# A nanobody against the lactose/cellobiose-specific IIA subunit

The binder covers a mostly helical surface of the lactose/cellobiose-specific IIA subunit of the PTS system from Bacillota. The N-terminal helix and a later helical segment form a largely hydrophobic patch, edged by acidic residues. All structures and binding outcomes here are computed predictions, and none comes from an assay.

Target: MEDIETLLMQIISYSGDCKSSCIEALDLFKEEDYSQANSKLESAYNSLLKAKKIHAKLLSESVDSSTMQISLFLVHAEDQMMSAETIITLVRKFLEIIKKEEGKSND

Starting nanobody: QVQLQESGGGLVQAGGSLRLSCAASGSDFSSAFMGWYRQAPGKQREFVAISHEGITFYAGSVKGRFTISRDNAKNTVYLQMNSLEPEDTAVYYCNVFRRAESYWGQGTQVTVSA

Modelled complex:
Amino acid sequence: MEDIETLLMQIISYSGDCKSSCIEALDLFKEEDYSQANSKLESAYNSLLKAKKIHAKLLSESVDSSTMQISLFLVHAEDQMMSAETIITLVRKFLEIIKKEEGKSND
Amino acid sequence: QVQLQESGGGLVQAGGSLRLSCAASGSDFSSAFMGWYRQAPGKQREFVAISHEGITFYAGSVKGRFTISRDNAKNTVYLQMNSLEPEDTAVYYCNVFRRAESYWGQGTQVTVSA
Repeated sequence: MEDIETLLMQIISYSGDCKSSCIEALDLFKEEDYSQANSKLESAYNSLLKAKKIHAKLLSESVDSSTMQISLFLVHAEDQMMSAETIITLVRKFLEIIKKEEGKSND
Repeated sequence: QVQLQESGGGLVQAGGSLRLSCAASGSDFSSAFMGWYRQAPGKQREFVAISHEGITFYAGSVKGRFTISRDNAKNTVYLQMNSLEPEDTAVYYCNVFRRAESYWGQGTQVTVSA
């Protein structure tokens, strides 16, 4: 049985995994390992999805119970998940732009 | 495997203080959550305090009385417990949460007499 604090730590942890994988994807892209860069970005997205699923479960349970208290711990988990979503969105755009430049060079 | 060793528990009178320590063996845990839970007899384990990347969180029942700190060079987390009350009597467990996995110590008994 997992307490709320464990669920919050999971959200933060998976959000961190997403951000870390995004940074690794950029490093792999810089080394021109495009296949592995894309694989790492898929891993980042999967980590964020896990965080979102736990977050959705938490929100559903709080509405049903009407007793959930807002805490700084909860706020921290929320801001880390939003940060991860922002970072993966930006990194996807950067890689699209750079791939377009590489495609022009190869043609 | 992560191994955790708690110390610093004992018997103390109400109003007294204790300091708990927990050393984690293994690699660098600077990015891990490190903290404390407690379990009184016949009750569920409850959150006490946690530290992560320079940010700390406390249960409402201990806020203002307990202070968590850590020394990342030693992979060690501390809990300074002041103004102890009989209701703080419990086994205190060190918790490390890393890579979506929780690790627990064996626990140290804290007994606060009236």

At the start, the binder's F33, I50 and F97 surround target M9, while its F57 covers the later helix. In the framework, Y37 hydrogen-bonds to target D3 and F47 rests on target E5. Each round edits the baseline, the best binder so far.

## CDR1 and CDR3 at the N-terminal helix

Round 1 makes S31N, at a CDR1 serine with no lasting target contact. After S31N, predicted affinity is far lower. No reliable binding arrangement emerges, which the contacts do not explain.

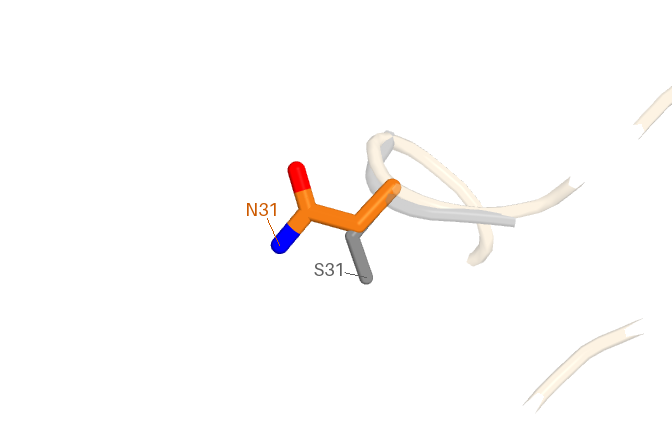
S31N, with the old side chain gray and the new one orange; target residues, blue in close-ups, are too distant to appear here. These views use one predicted model apiece and draw its polar contacts as dashes; only those that persist from model to model count as bonds in the text.

Round 2 is F33L+F97L. F33 in CDR1 lies against target M9, I12 and F73, and F97 in CDR3 against target M9 and Q10. The variant is expected to bind far less tightly than the baseline. Its placement is uncertain. Losing both rings may leave the helix poorly covered, but the effects cannot be separated.

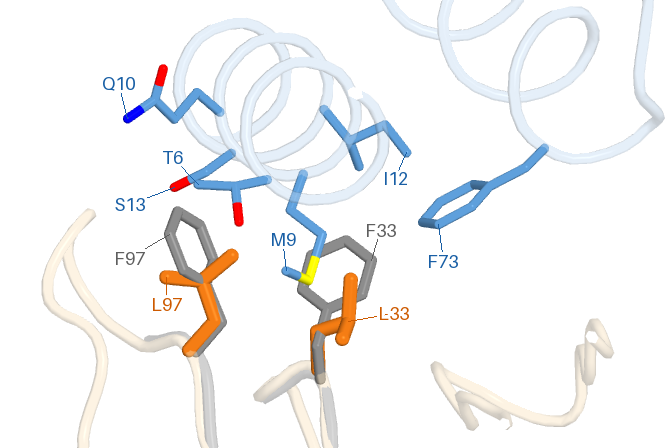
F33L+F97L laid onto the baseline pose, with target M9, Q10, I12 and F73.

Round 3 makes F33V alone, replacing the ring on target M9, I12 and F73. For predicted binding, F33V is strongly detrimental. No dependable complex forms in the model, perhaps because valine is too short to span these residues.

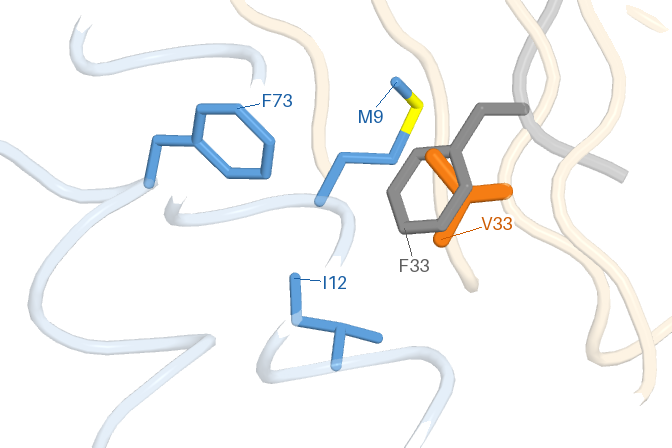
F33V beside target M9, I12 and F73.

Round 4 is F97K, at the ring that meets target M9 and Q10. Relative to the baseline, computed binding deteriorates sharply. The binder cannot be placed with confidence; a charge beside methionine is probably costly to bury. The starting design remains the baseline.

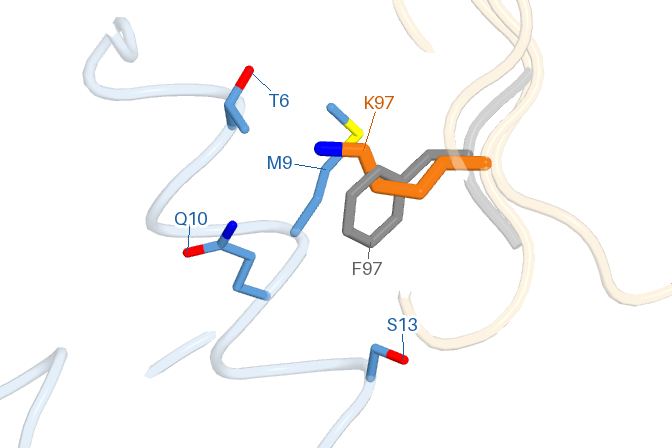
F97K laid onto the baseline pose, with target T6, M9, Q10 and S13.

## CDR2 and the neighboring loops

Round 5 is I55F+R99K. I55 in CDR2 grazes target H76, and R99 in CDR3 grazes target S13. For this variant, predicted binding improves, and it becomes the baseline. F55 now rests against target H76, while K99 has no steady partner. The new ring contact is a plausible cause, though neither edit is tested alone.

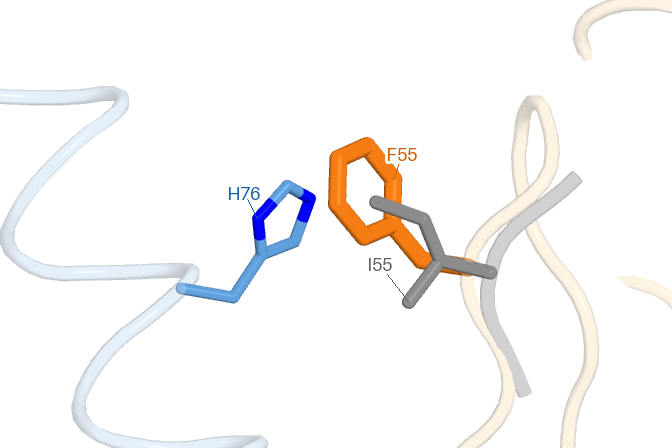
I55F beside target H76.

Round 6 repeats S31N, with the serine still away from the target. In this variant, the modelled bond with the target is about as strong as in the baseline, and the edit is not kept. N31 also finds no partner. The contrast with round 1 suggests that its effect depends on the surrounding design.

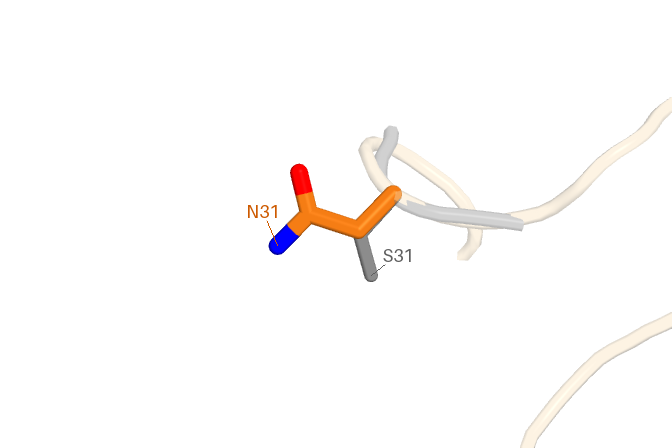
S31N, with no target residue near enough to draw.

Round 7 is F33Y+F57A+A100S. F33 contacts target M9, I12 and F73, F57 covers target L72, F73 and H76, and A100 brushes target S13 and Y14. After these edits, predicted affinity is far lower. No clear pose emerges. A hydroxyl in a hydrophobic site or the loss of the F57 ring could be responsible.

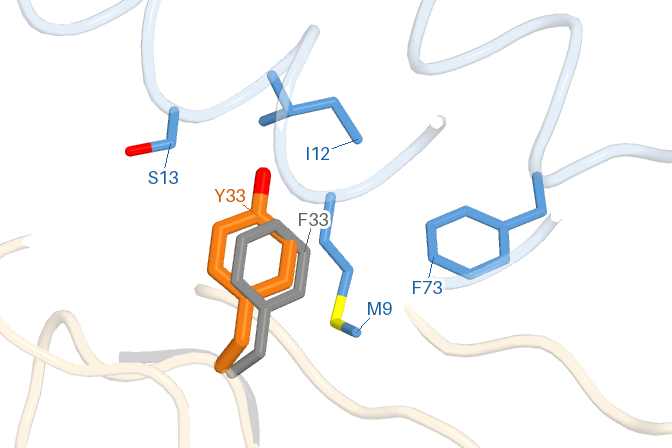
F33Y laid onto the baseline pose, with target M9, I12, S13 and F73.

Round 8 makes I50V, shortening a CDR2 residue that touches target M9 and F73. The variant is expected to bind more tightly than the baseline, and replaces it. V50 keeps only the contact with target F73. Removing one carbon may ease crowding, though the contacts alone do not explain the gain.

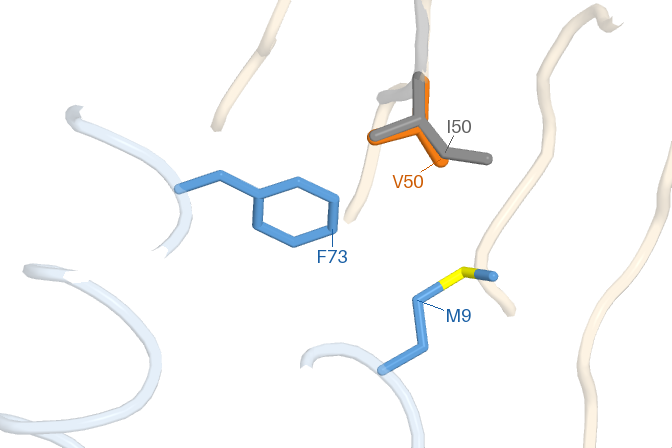
I50V beside target M9 and F73.

## The aromatic residues around target M9 and F73

Round 9 is F55L+F97L, replacing the ring on target H76 and the ring on target M9 and Q10. For computed binding, the pair is strongly detrimental. L55 still meets target H76, and L97 meets target M9 and S13. Binder Y37 moves its hydrogen bond from target D3 to T6, binder F47 trades target F73 for D3, and binder F57 loses target L72. The interface seems to settle into a poorer fit.

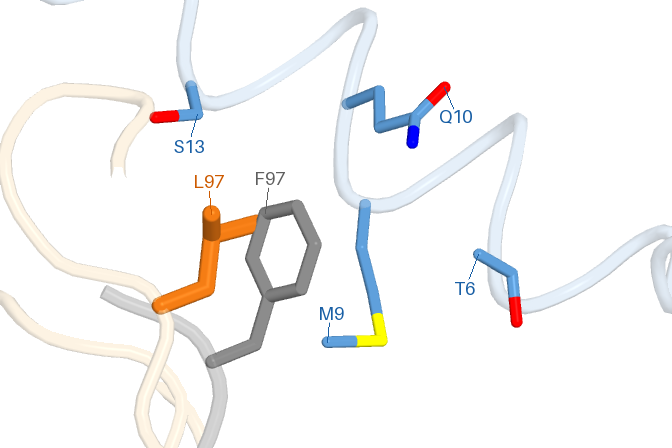
F97L beside target T6, M9, Q10 and S13.

Round 10 is S31N+F33L+F55N. S31 has no partner, F33 spans target M9, I12 and F73, and F55 covers target H76. Relative to the baseline, predicted binding deteriorates. N31 stays free and N55 retains target H76, but L33 exchanges target F73 for S13. Position 33 no longer links the two helical segments, which may outweigh new contacts from binder Y37 and H52.

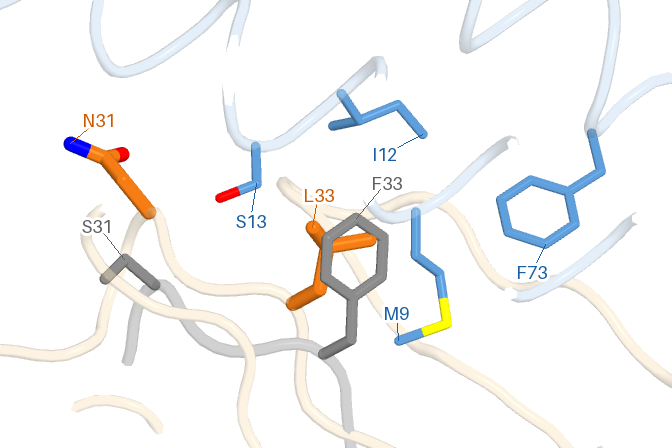
S31N+F33L with target M9, I12, S13 and F73.

Round 11 is F57I+F97L. F57 lies on target L72, F73 and H76, and F97 on target M9 and Q10. For this variant, modelled binding deteriorates. I57 keeps only target F73, which binder F47 and V50 both lose. L97 and the framework shift as in round 9, so the shared F97L may drive that rearrangement.

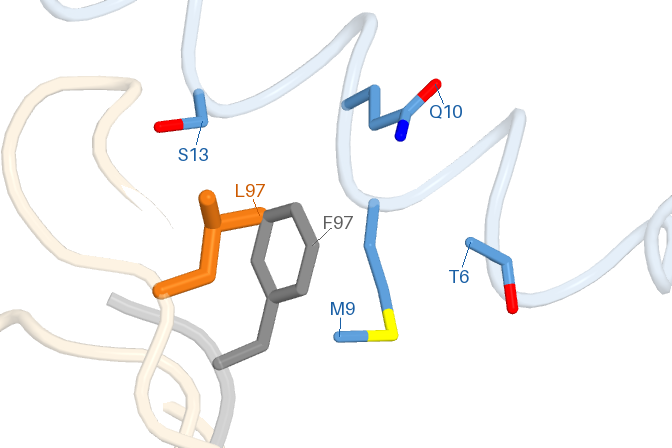
F97L with target T6, M9, Q10 and S13.

Round 12 is F33W+F55L+F97H, changing rings that together cover target M9, Q10, I12, F73 and H76. In this variant, the predicted bond with the target is far weaker than in the baseline. The pose is unresolved. Tryptophan's bulk and histidine's polarity may both fit poorly around target M9. Nothing from rounds 9 to 12 is kept.

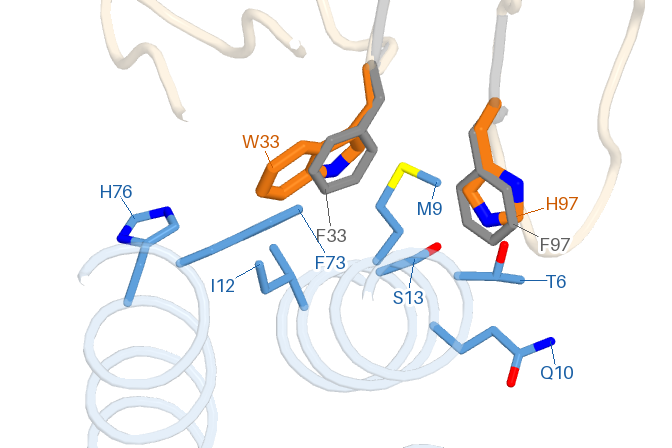
F33W+F97H laid onto the baseline pose, with target M9, Q10, I12, F73 and H76.

## Along the helix from target E2 to D17

Round 13 is S31N+F97V+S102K. F97 touches target M9 and Q10, while neither serine has a steady contact. After these edits, predicted affinity is higher, and all three enter the baseline. N31 remains free, V97 keeps target M9, and K102 in CDR3 forms a salt bridge with target E2. Binder K99 gains a backbone hydrogen bond to target Q10 and contact with Y14, and binder Y37 adds a hydrogen bond to target T6. The charge pair and a closer-fitting CDR3 may both help, but no edit can take sole credit.

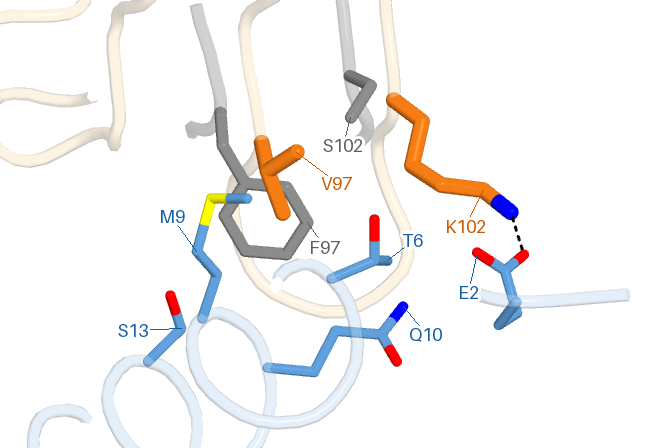
F97V+S102K with target E2, T6, M9, Q10 and S13.

Round 14 is F33L+K102Q, at the ring on target M9, I12 and F73 and the lysine paired with target E2. The variant is expected to bind less tightly than the baseline. L33 again swaps target F73 for S13, and Q102 only brushes target T6. Binder F57 also loses target L72 and H76. New contacts from binder H52 and F55 apparently cannot offset these losses.

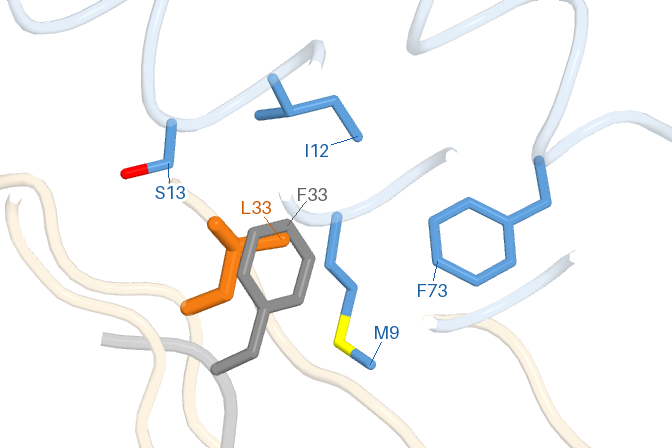
F33L beside target M9, I12, S13 and F73.

Round 15 is F33W+K99H+A100W. F33 spans target M9, I12 and F73, K99 runs along target S13 and Y14 to a salt bridge with D17, and A100 grazes target Q10 and Y14. For predicted binding, the combination is strongly detrimental. W33 adds hydrogen bonds to target S13 and the M9 backbone, and W100 lies against target Q10, Y14 and I54. H99 replaces the salt bridge with a hydrogen bond, while binder F57 loses target L72 and H76. Added bulk and the lost charge pair may cost more than the new contacts supply.

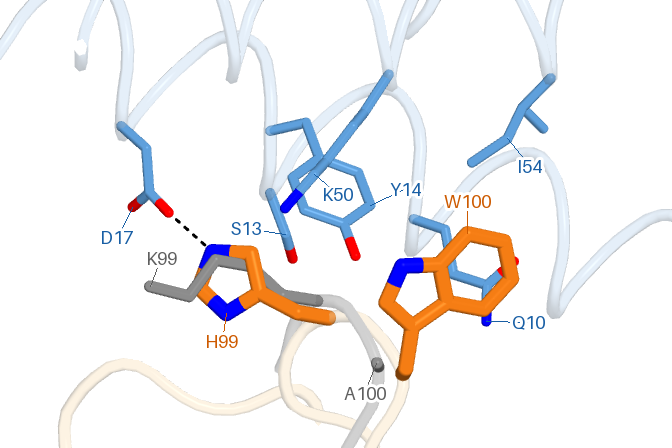
K99H+A100W with target Q10, S13, Y14, D17 and I54.

## The hydrophobic patch and its rim

Round 16 makes H52N, at a CDR2 histidine in light contact with target I12. Relative to the baseline from round 13, computed binding improves, and the edit is kept. N52 still only grazes that residue. Binder F55 gains target F73, and binder F57 trades target L72 and H76 for S71. The benefit is probably indirect, with a smaller residue letting CDR2 resettle.

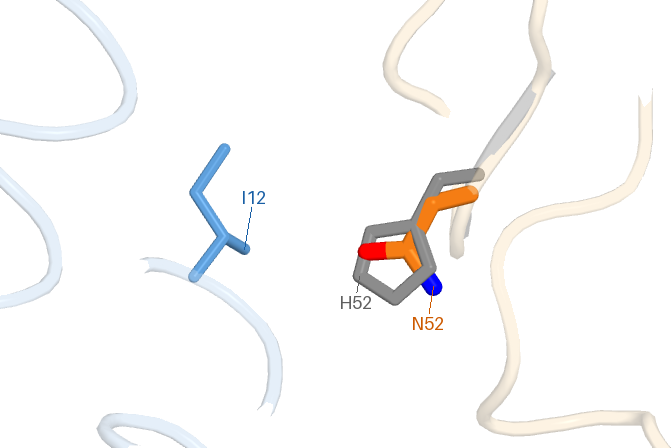
H52N beside target I12.

Round 17 is F55R, at the ring now touching target F73 and H76. For this variant, predicted binding deteriorates. R55 keeps only target H76, and binder F57 returns to its earlier partners. A neutral ring seems to suit this aromatic pair better than a flexible, charged chain.

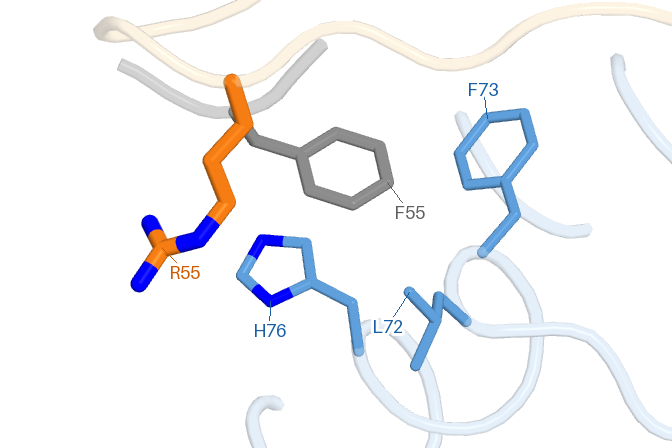
F55R beside target L72, F73 and H76.

Round 18 makes K102R, where lysine both lies against target E2 and pairs with its charge. In this variant, the modelled bond with the target is weaker than in the baseline. R102 keeps the salt bridge but rests on target T6 instead, suggesting that shape matters as well as charge.

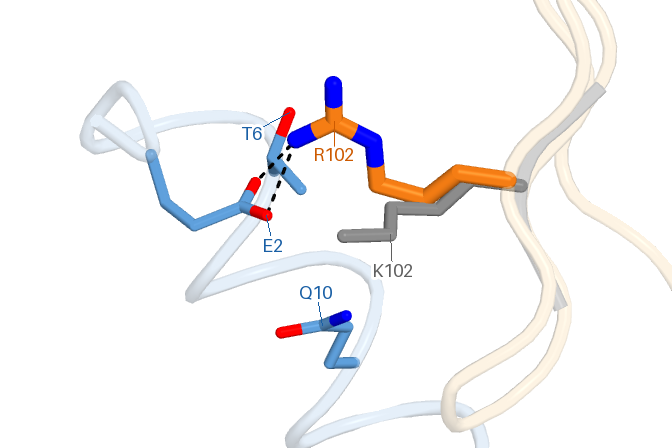
K102R beside target E2, T6 and Q10.

Round 19 is F33G+F57H. F33 covers target M9, I12 and F73, and F57 meets target S71 and F73. After these edits, predicted affinity is far lower. G33 hardly reaches target M9 and I12, and H57 keeps only target F73. Glycine probably leaves a gap in the core, though F57H may share the cost.

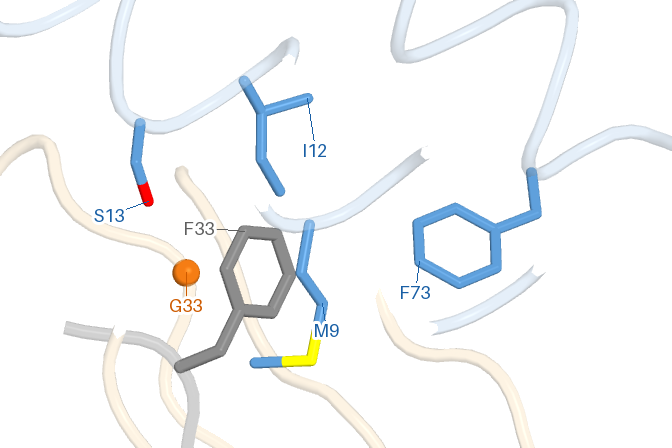
F33G beside target M9, I12, S13 and F73.

## The whole interface

The best design is the baseline from round 16, carrying S31N+I50V+H52N+I55F+F97V+R99K+S102K. It is predicted to bind far better than the start, with a confidently modelled interface.

Final nanobody: QVQLQESGGGLVQAGGSLRLSCAASGSDFSNAFMGWYRQAPGKQREFVAVSNEGFTFYAGSVKGRFTISRDNAKNTVYLQMNSLEPEDTAVYYCNVVRKAEKYWGQGTQVTVSA

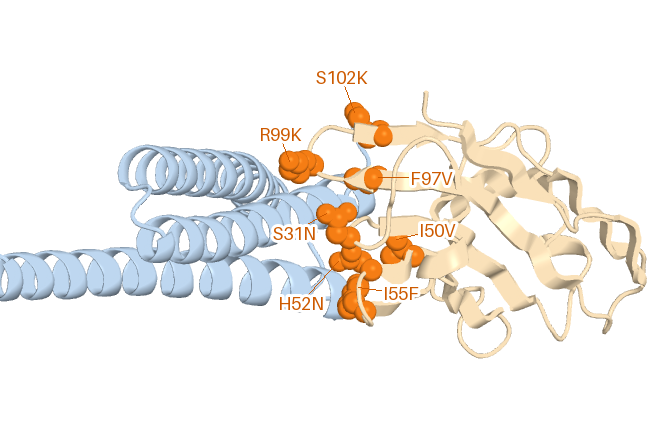
The final complex, with the target pale blue, the binder pale orange and side chains that differ from the start as orange spheres.

The predictions favor a hydrophobic core over target M9, I12, F73 and H76, with phenylalanine at binder positions 33, 55 and 57. Every variant replacing F33 fares worse, although only valine is tested alone. Smaller residues suit the neighboring positions: valine at 50, which touches target M9 and F73 in the final complex, asparagine at 52, and valine at 97, at least alongside its companion edits.

At the rim, the predictions favor lysines at binder positions 99 and 102, paired with target D17 and E2. Framework Y37 hydrogen-bonds to target D3 and T6, framework F47 rests on target E5, and the CDR3 backbone bonds along the helix. The predictions argue against lysine at 97, arginine at 55 or 102, and combinations that bring leucine to 97 or tryptophan to 33 and 100. On this surface, added contacts do not by themselves mean tighter predicted binding.